Fitting a nanobody to a bacterial relative of lactoylglutathione lyase

A methionine flanked by prolines marks this site, at the point where a greasy loop runs into a strand. The target is a bacterial protein predicted to be an enzyme related to lactoylglutathione lyase, and the sequence here may be just one domain of it. All structures and binding effects come from computer models of the interface, not from measurements.

Target sequence: MVLLPQLNQHGDVKMSAEIPLVWSEIPVADMARAKRFYQEVLGLHCSEDPMPECEYVSVSRTSGDTACFGLIKHPQMAPSMTASVVYLHLGDKLGTTIGQLEAQGVQILLPPMPIKKGECGYCAQIADSEGNRLGLWAMQL

Starting nanobody: QVQLQESGGGLVQAGGSLRLSCAASGSIASIYYRTWYRQAPGKQREWVATMNSEGETAYASSVEGRFTLSRDNAKNTVYLQMNSLKPEDTAVYYCNLNQNNKQYWGQGTQVTVSS

The two are predicted to dock like this:
Amino acid sequence: MVLLPQLNQHGDVKMSAEIPLVWSEIPVADMARAKRFYQEVLGLHCSEDPMPECEYVSVSRTSGDTACFGLIKHPQMAPSMTASVVYLHLGDKLGTTIGQLEAQGVQILLPPMPIKKGECGYCAQIADSEGNRLGLWAMQL
Amino acid sequence: QVQLQESGGGLVQAGGSLRLSCAASGSIASIYYRTWYRQAPGKQREWVATMNSEGETAYASSVEGRFTLSRDNAKNTVYLQMNSLKPEDTAVYYCNLNQNNKQYWGQGTQVTVSS
């Protein structure tokens, strides 16, 4: 089951409608564990979003922001290291972010590296609490 | 199974230089990442620099222009040349290798920069 994002309070979907990617869903095996990871380790805001056939949490940068993606627990959607990678922008300096995550015990799968010699920023990859490969991106190290 | 050994730390005056080495032994994959982290007293460990198996590098902004990674593939060793050292660079420096979704760590080498 795929859930579409809701419009923000201002009824403005211009950025979402103009960009072909409108939502992402990250499968989780244990929602309580995933919420702790995404809130306490990644510093994001999670809101429970009751759905008929799954456990669902909407994720935003802060409590005042429009949600950006969902965490979904559904029997047909399993975490994976070998599927699509969702990239998140958590902080402005990727090296600082990676150091902080490593210090908290997060598994670093790919340390920070430039994209096109830094012209498109920098990327890294980590494992989330559920066994998904998660991308991180920033314009600076 | 991979083992890492750091060396080259020591005491140096501000403005000085040191070269750290990290020798790797065991089965080294064709795709890998060699990273230095450091941990100063009372602080969390921070990322310093990474080199991939193609030789491409990335540096933390606090060290860019002063620190340079290099390698000797025959010895499976990476080096961190640290120039223009500052007291803020005082830390235990740890080398790290990522390959096949696993990390390997050295035991660390102390660098102390006196003012």

Both chains are numbered sequentially, with no antibody numbering scheme. At the start, the nanobody's CDR1 and CDR2 lie against the target stretch from L110 to P114, while CDR3 meets target Q107 to L109 and R133. Framework residues rest on a nearby target helix carrying G95 and E102.

1. Problem: What does T35R do in CDR1? Solution: It scores far below the starting design. The original threonine only grazes target P111, and with arginine the model finds no reliable binding pose. A long, charged side chain probably has trouble fitting beside this nonpolar loop.

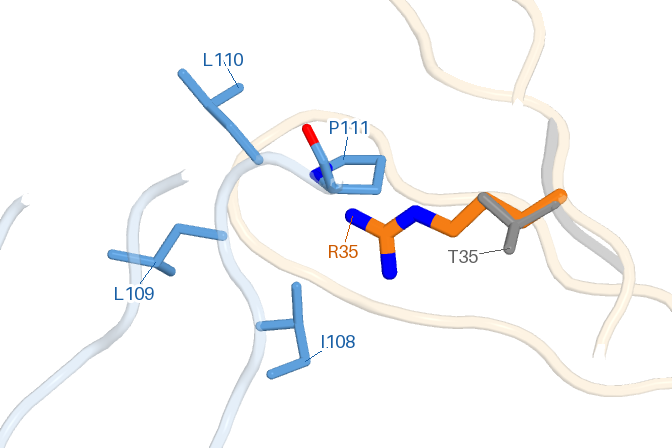
T35R laid onto the earlier pose near target I108 to P111, with the old side chain in gray, the new one in orange and target residues in blue. In every panel, a dashed line is a polar contact in that particular model; some don't hold up in repeat predictions, and the text doesn't count them.

2. Problem: How does N101D fare in CDR3? Solution: Predicted affinity rises, and this becomes the best design so far. Aspartate keeps the asparagine's backbone hydrogen bond to target Q107 and its packing against L109, while the hydrogen bond to target R133 becomes a salt bridge. The likely benefit is a complementary charge added with almost no change in shape.

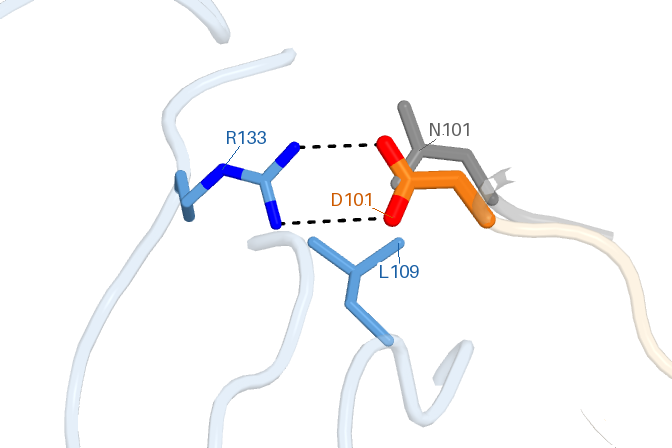
N101D beside target L109 and R133.

3. Problem: What happens with the same swap elsewhere in CDR3, N98D? Solution: It is predicted to diminish binding sharply. N98 hydrogen-bonds to the target backbone at I108 and L109, and the aspartate variant has no dependable pose. Asparagine's amide can donate hydrogen bonds to backbone carbonyls, whereas a charged aspartate cannot, which may explain the loss.

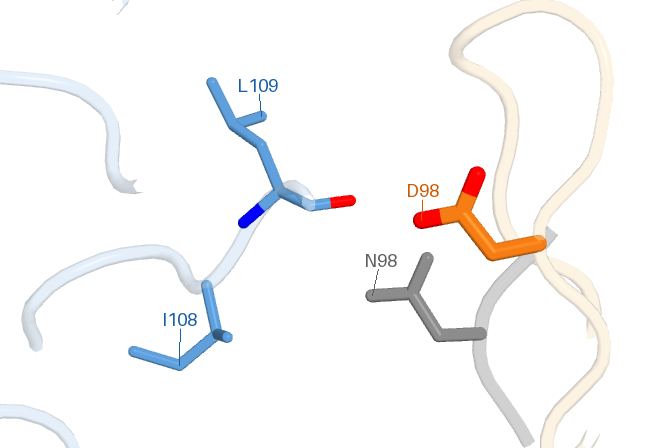
N98D beside target I108 and L109.

4. Problem: What comes of shortening a CDR2 acid with E56D? Solution: The score is about level, so the substitution is not kept. Glutamate lies against target M113 and P114, while aspartate only brushes M113. That extra packing seems to be worth little.

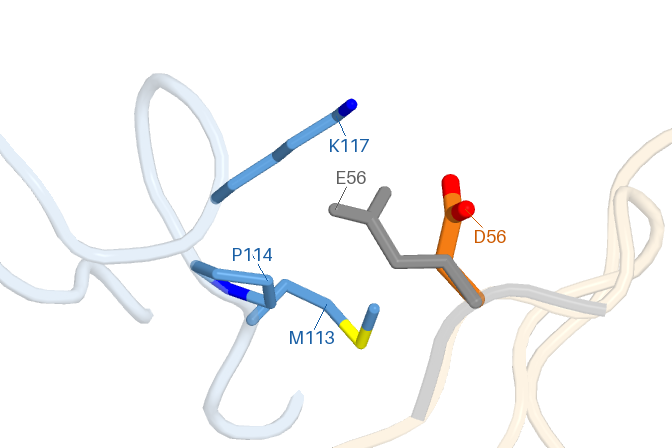
E56D with target M113, P114 and K117.

5. Problem: How does N52K, also in CDR2, compare? Solution: It scores below the best design so far. Both asparagine and lysine rest against target M113, so the contacts alone do not explain the drop. Lysine's length and charge may be unwelcome beside a methionine.

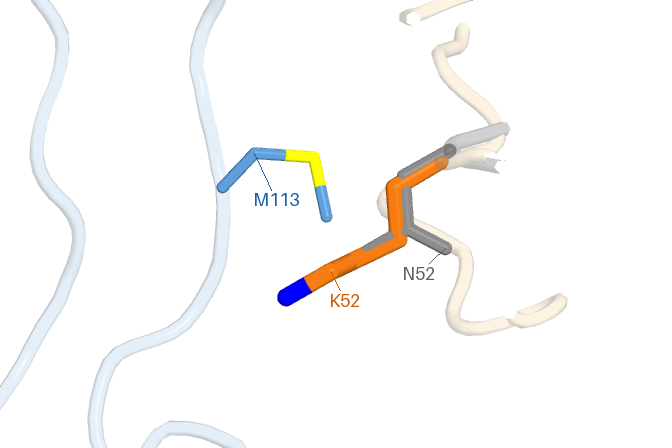
N52K next to target M113.

6. Problem: What is the combined effect of A58M/Y59M in CDR2 and D101E in CDR3? Solution: Predicted affinity falls steeply. Beforehand, A58 packs against target L141, Y59 skims the same residue, and D101 pairs with target R133. Afterward the model cannot place the nanobody with confidence. Crowding at 58 or an overlong acid at 101 could be responsible, but this trial cannot separate the substitutions.

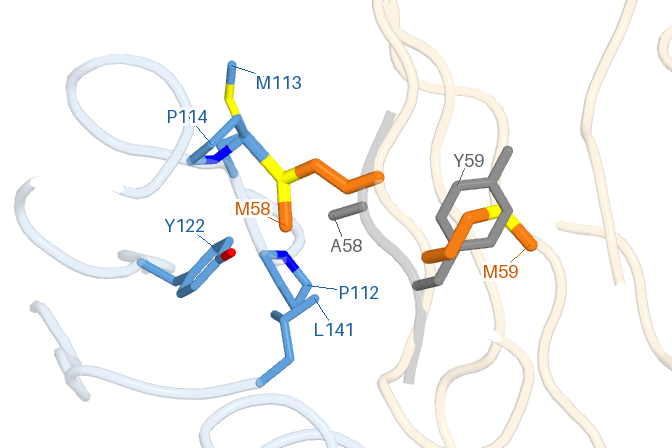
A58M/Y59M with target P112, M113, P114, Y122 and L141.

7. Problem: What does N98S, a smaller polar residue in CDR3, do? Solution: It scores far below the best design so far. No convincing pose emerges, so the hydrogen bonds to the backbone of target I108 and L109 can no longer be counted on. Serine can donate a hydrogen bond but is shorter than asparagine. Taken with N98D, this suggests that both reach and donor chemistry matter.

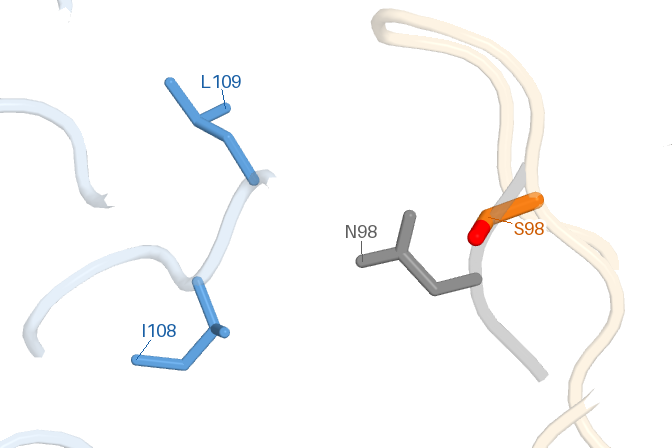
N98S beside target I108 and L109.

8. Problem: How does an aromatic ring in CDR3, D101W, perform? Solution: The substitution is predicted to diminish binding greatly. Tryptophan lies against target R133, but the salt bridge and the contacts with target Q107 and L109 are gone. Elsewhere, nanobody Y33 leaves target P111, and R45 loses its salt bridge to target E102. Nanobody W47 leaves target L141 and gains a backbone hydrogen bond to E102. The bulky ring appears to dislodge the wider interface.

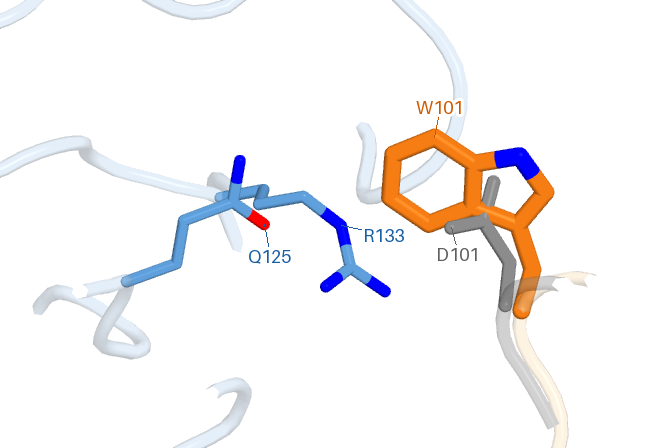
D101W with target Q125 and R133, the old binder laid onto the new pose.

9. Problem: What follows from A58Q in CDR2? Solution: Predicted affinity falls by a wide margin. Alanine sits against target L141, whereas glutamine meets target P114 instead. Nanobody T50 also loses target M113, and E56 loses both M113 and P114. The longer side chain probably pushes its CDR2 neighbors off the strand.

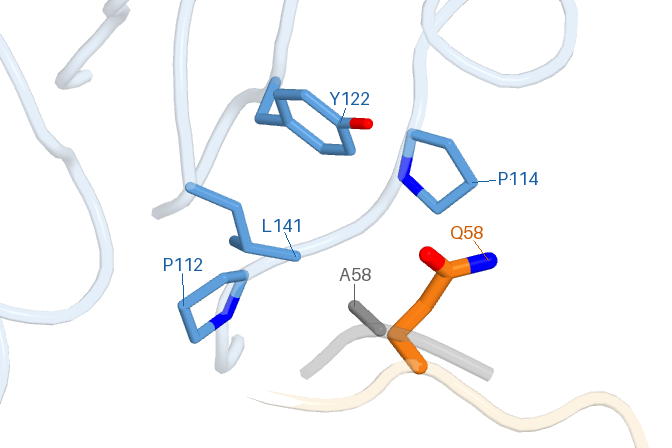
A58Q among target P112, P114, Y122 and L141.

10. Problem: Where does N52R/E56K/N98F, spanning CDR2 and CDR3, land? Solution: It scores far below the best design so far, and the nanobody binds in a different modelled pose. R52 hardly reaches target M113, and K56 has no stable partner. F98 packs against target I108 and P111 in place of the asparagine's backbone hydrogen bonds. Losing those bonds fits the earlier results at 98, though no single substitution can be blamed.

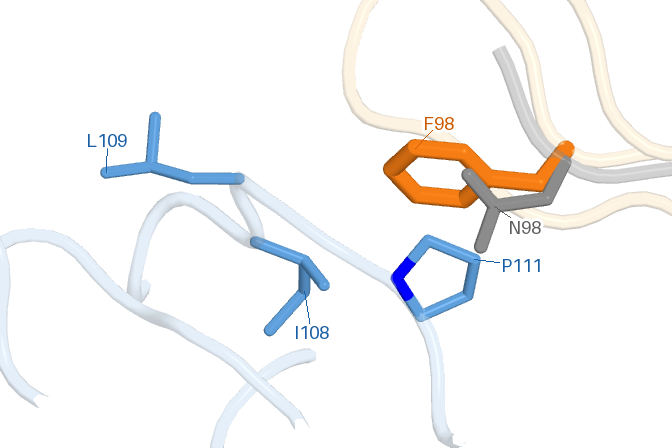
N98F with target I108, L109 and P111, the old binder laid onto the new pose.

11. Problem: What does Y33S do in CDR1? Solution: A large fall in predicted affinity follows. The tyrosine spreads across target L110, P111 and M113, and with serine the model settles on no trustworthy pose. A broad ring suits such a nonpolar patch, and serine is presumably too small and polar to cover it.

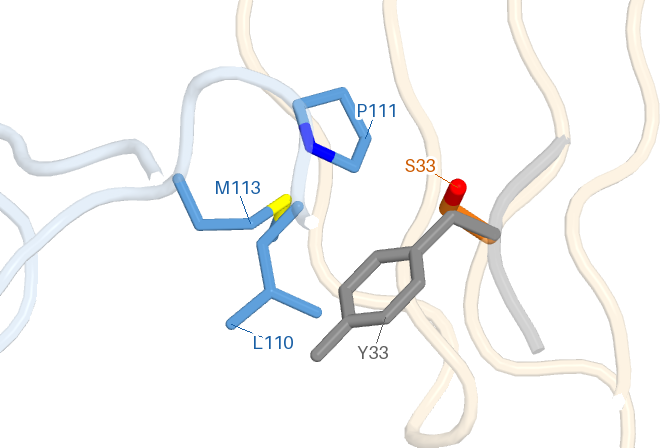
Y33S laid onto the earlier pose, with target L110, P111 and M113.

12. Problem: What about replacing the CDR2 tyrosine through Y59N? Solution: Predicted affinity holds roughly steady, and the substitution is not carried forward. Tyrosine and asparagine both make only glancing contact with target L141, so this ring seems to contribute little.

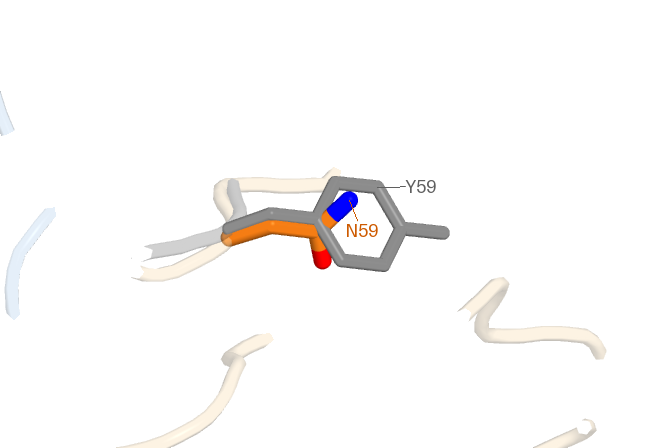
Y59N, with no target residue close enough to be drawn.

13. Problem: How does a branched side chain there, Y59T, compare? Solution: It scores about the same as the best design so far, which stays unchanged. Threonine skims target L141 just as tyrosine does. Position 59 looks like a tolerant spot on the rim of the interface.

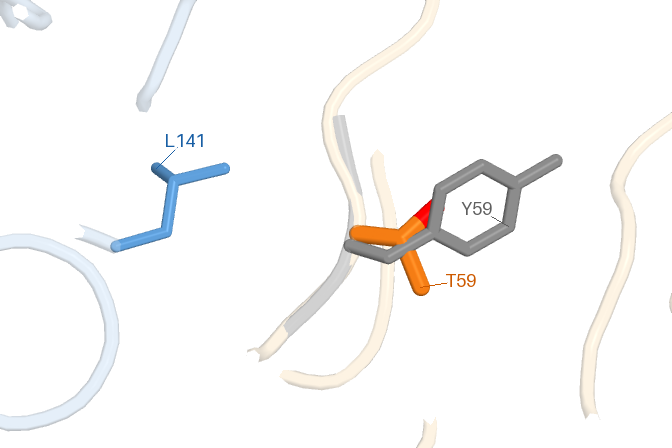
Y59T near target L141.

14. Problem: What results from removing a CDR2 side chain with N52G? Solution: It is predicted to boost binding, and joins N101D in the best design so far. Asparagine packs against target M113, while glycine scarcely touches it, so added contact cannot explain the gain. Glycine may relieve crowding or let the loop bend more comfortably, and either would fit the drop with lysine.

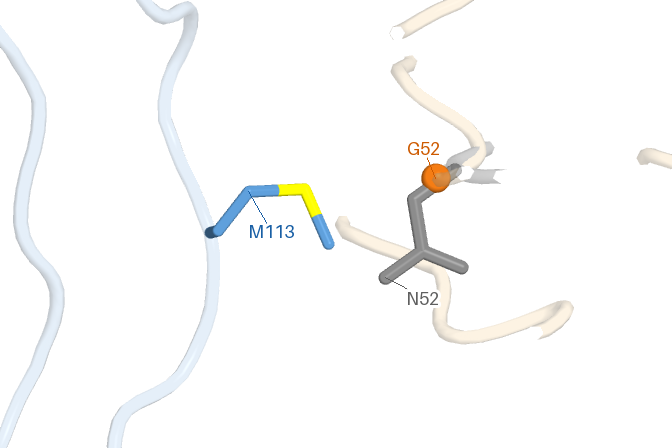
N52G next to target M113.

15. Problem: How does the more hydrophobic T50L fare in CDR2? Solution: It scores far below the best design so far. Threonine touches target P111 and M113, but leucine keeps only P111. Nanobody Y37 also loses target E102, E56 loses M113, and A58 loses L141. Although leucine matches the greasy surface, its bulk probably props the two proteins apart.

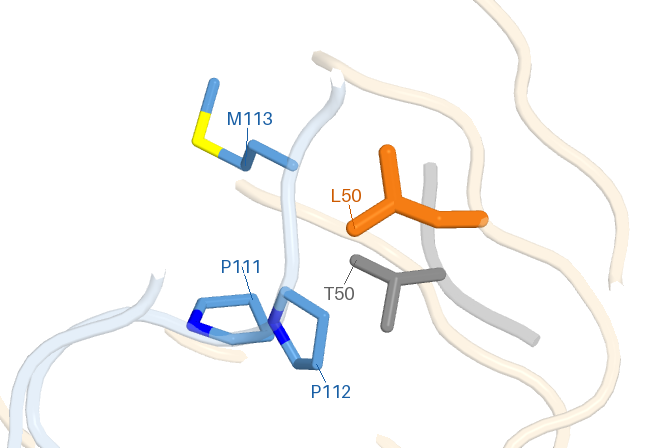
T50L with target P111, P112 and M113.

16. Problem: What is the joint effect of T35S/T50A/Y59I across CDR1 and CDR2? Solution: Predicted affinity rises, and all three substitutions are kept. S35 still just grazes target P111, A50 keeps P111 but gives up M113, and I59 remains at the fringe of target L141. Smaller residues at 35 and 50 may let the surfaces sit closer, consistent with T35R and T50L. The contacts show no obvious gain, however, and the credit belongs to the set.

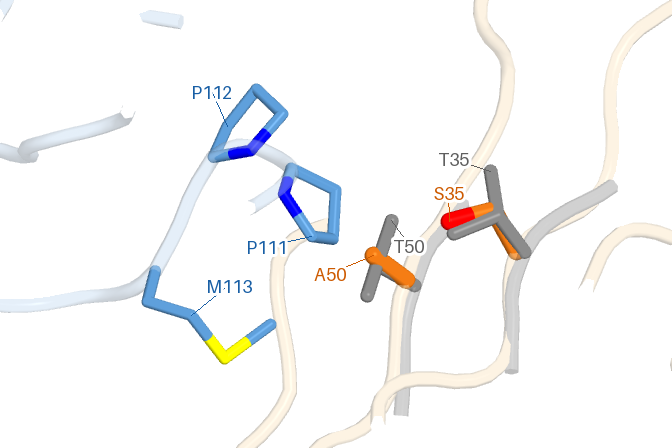
T35S/T50A with target P111, P112 and M113.

The best design overall carries T35S/T50A/N52G/Y59I/N101D. It scores far above the starting nanobody, and its interface is predicted with confidence.

Final nanobody: QVQLQESGGGLVQAGGSLRLSCAASGSIASIYYRSWYRQAPGKQREWVAAMGSEGETAIASSVEGRFTLSRDNAKNTVYLQMNSLKPEDTAVYYCNLNQNDKQYWGQGTQVTVSS

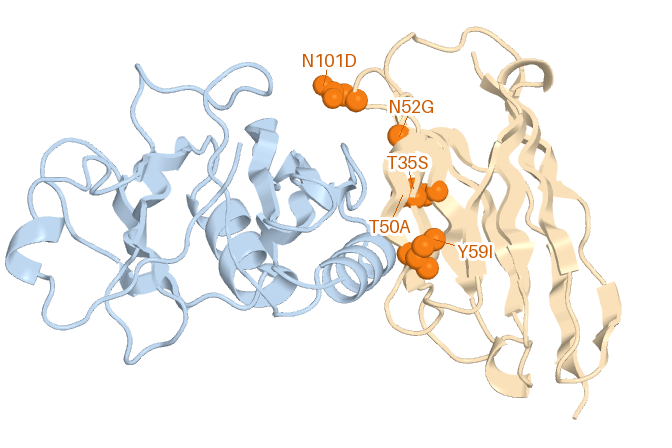
The whole final complex, with the target in pale blue, the nanobody in pale orange and side chains that differ from the start as orange spheres.

So what does this target want from a binder? The predictions favor a broad aromatic at nanobody position 33 to cover target L110, P111 and M113, an asparagine at 98 to bond with the target backbone at I108, and an aspartate at 101 to pair with target R133. The framework completes the modelled interface, although it goes untested here: W47 rests on target G95, P112 and L141, while Y37, W105 and the salt-bridging R45 surround target E102.

Around the target's prolines and methionine, the predictions favor small residues at nanobody positions 35, 50, 52 and 58. Position 59 tolerates varied side chains, and 56 accepts either acid. They argue against adding bulk or positive charge at the small positions, putting a large ring at 101, and trading away the tyrosine at 33 or the amide at 98.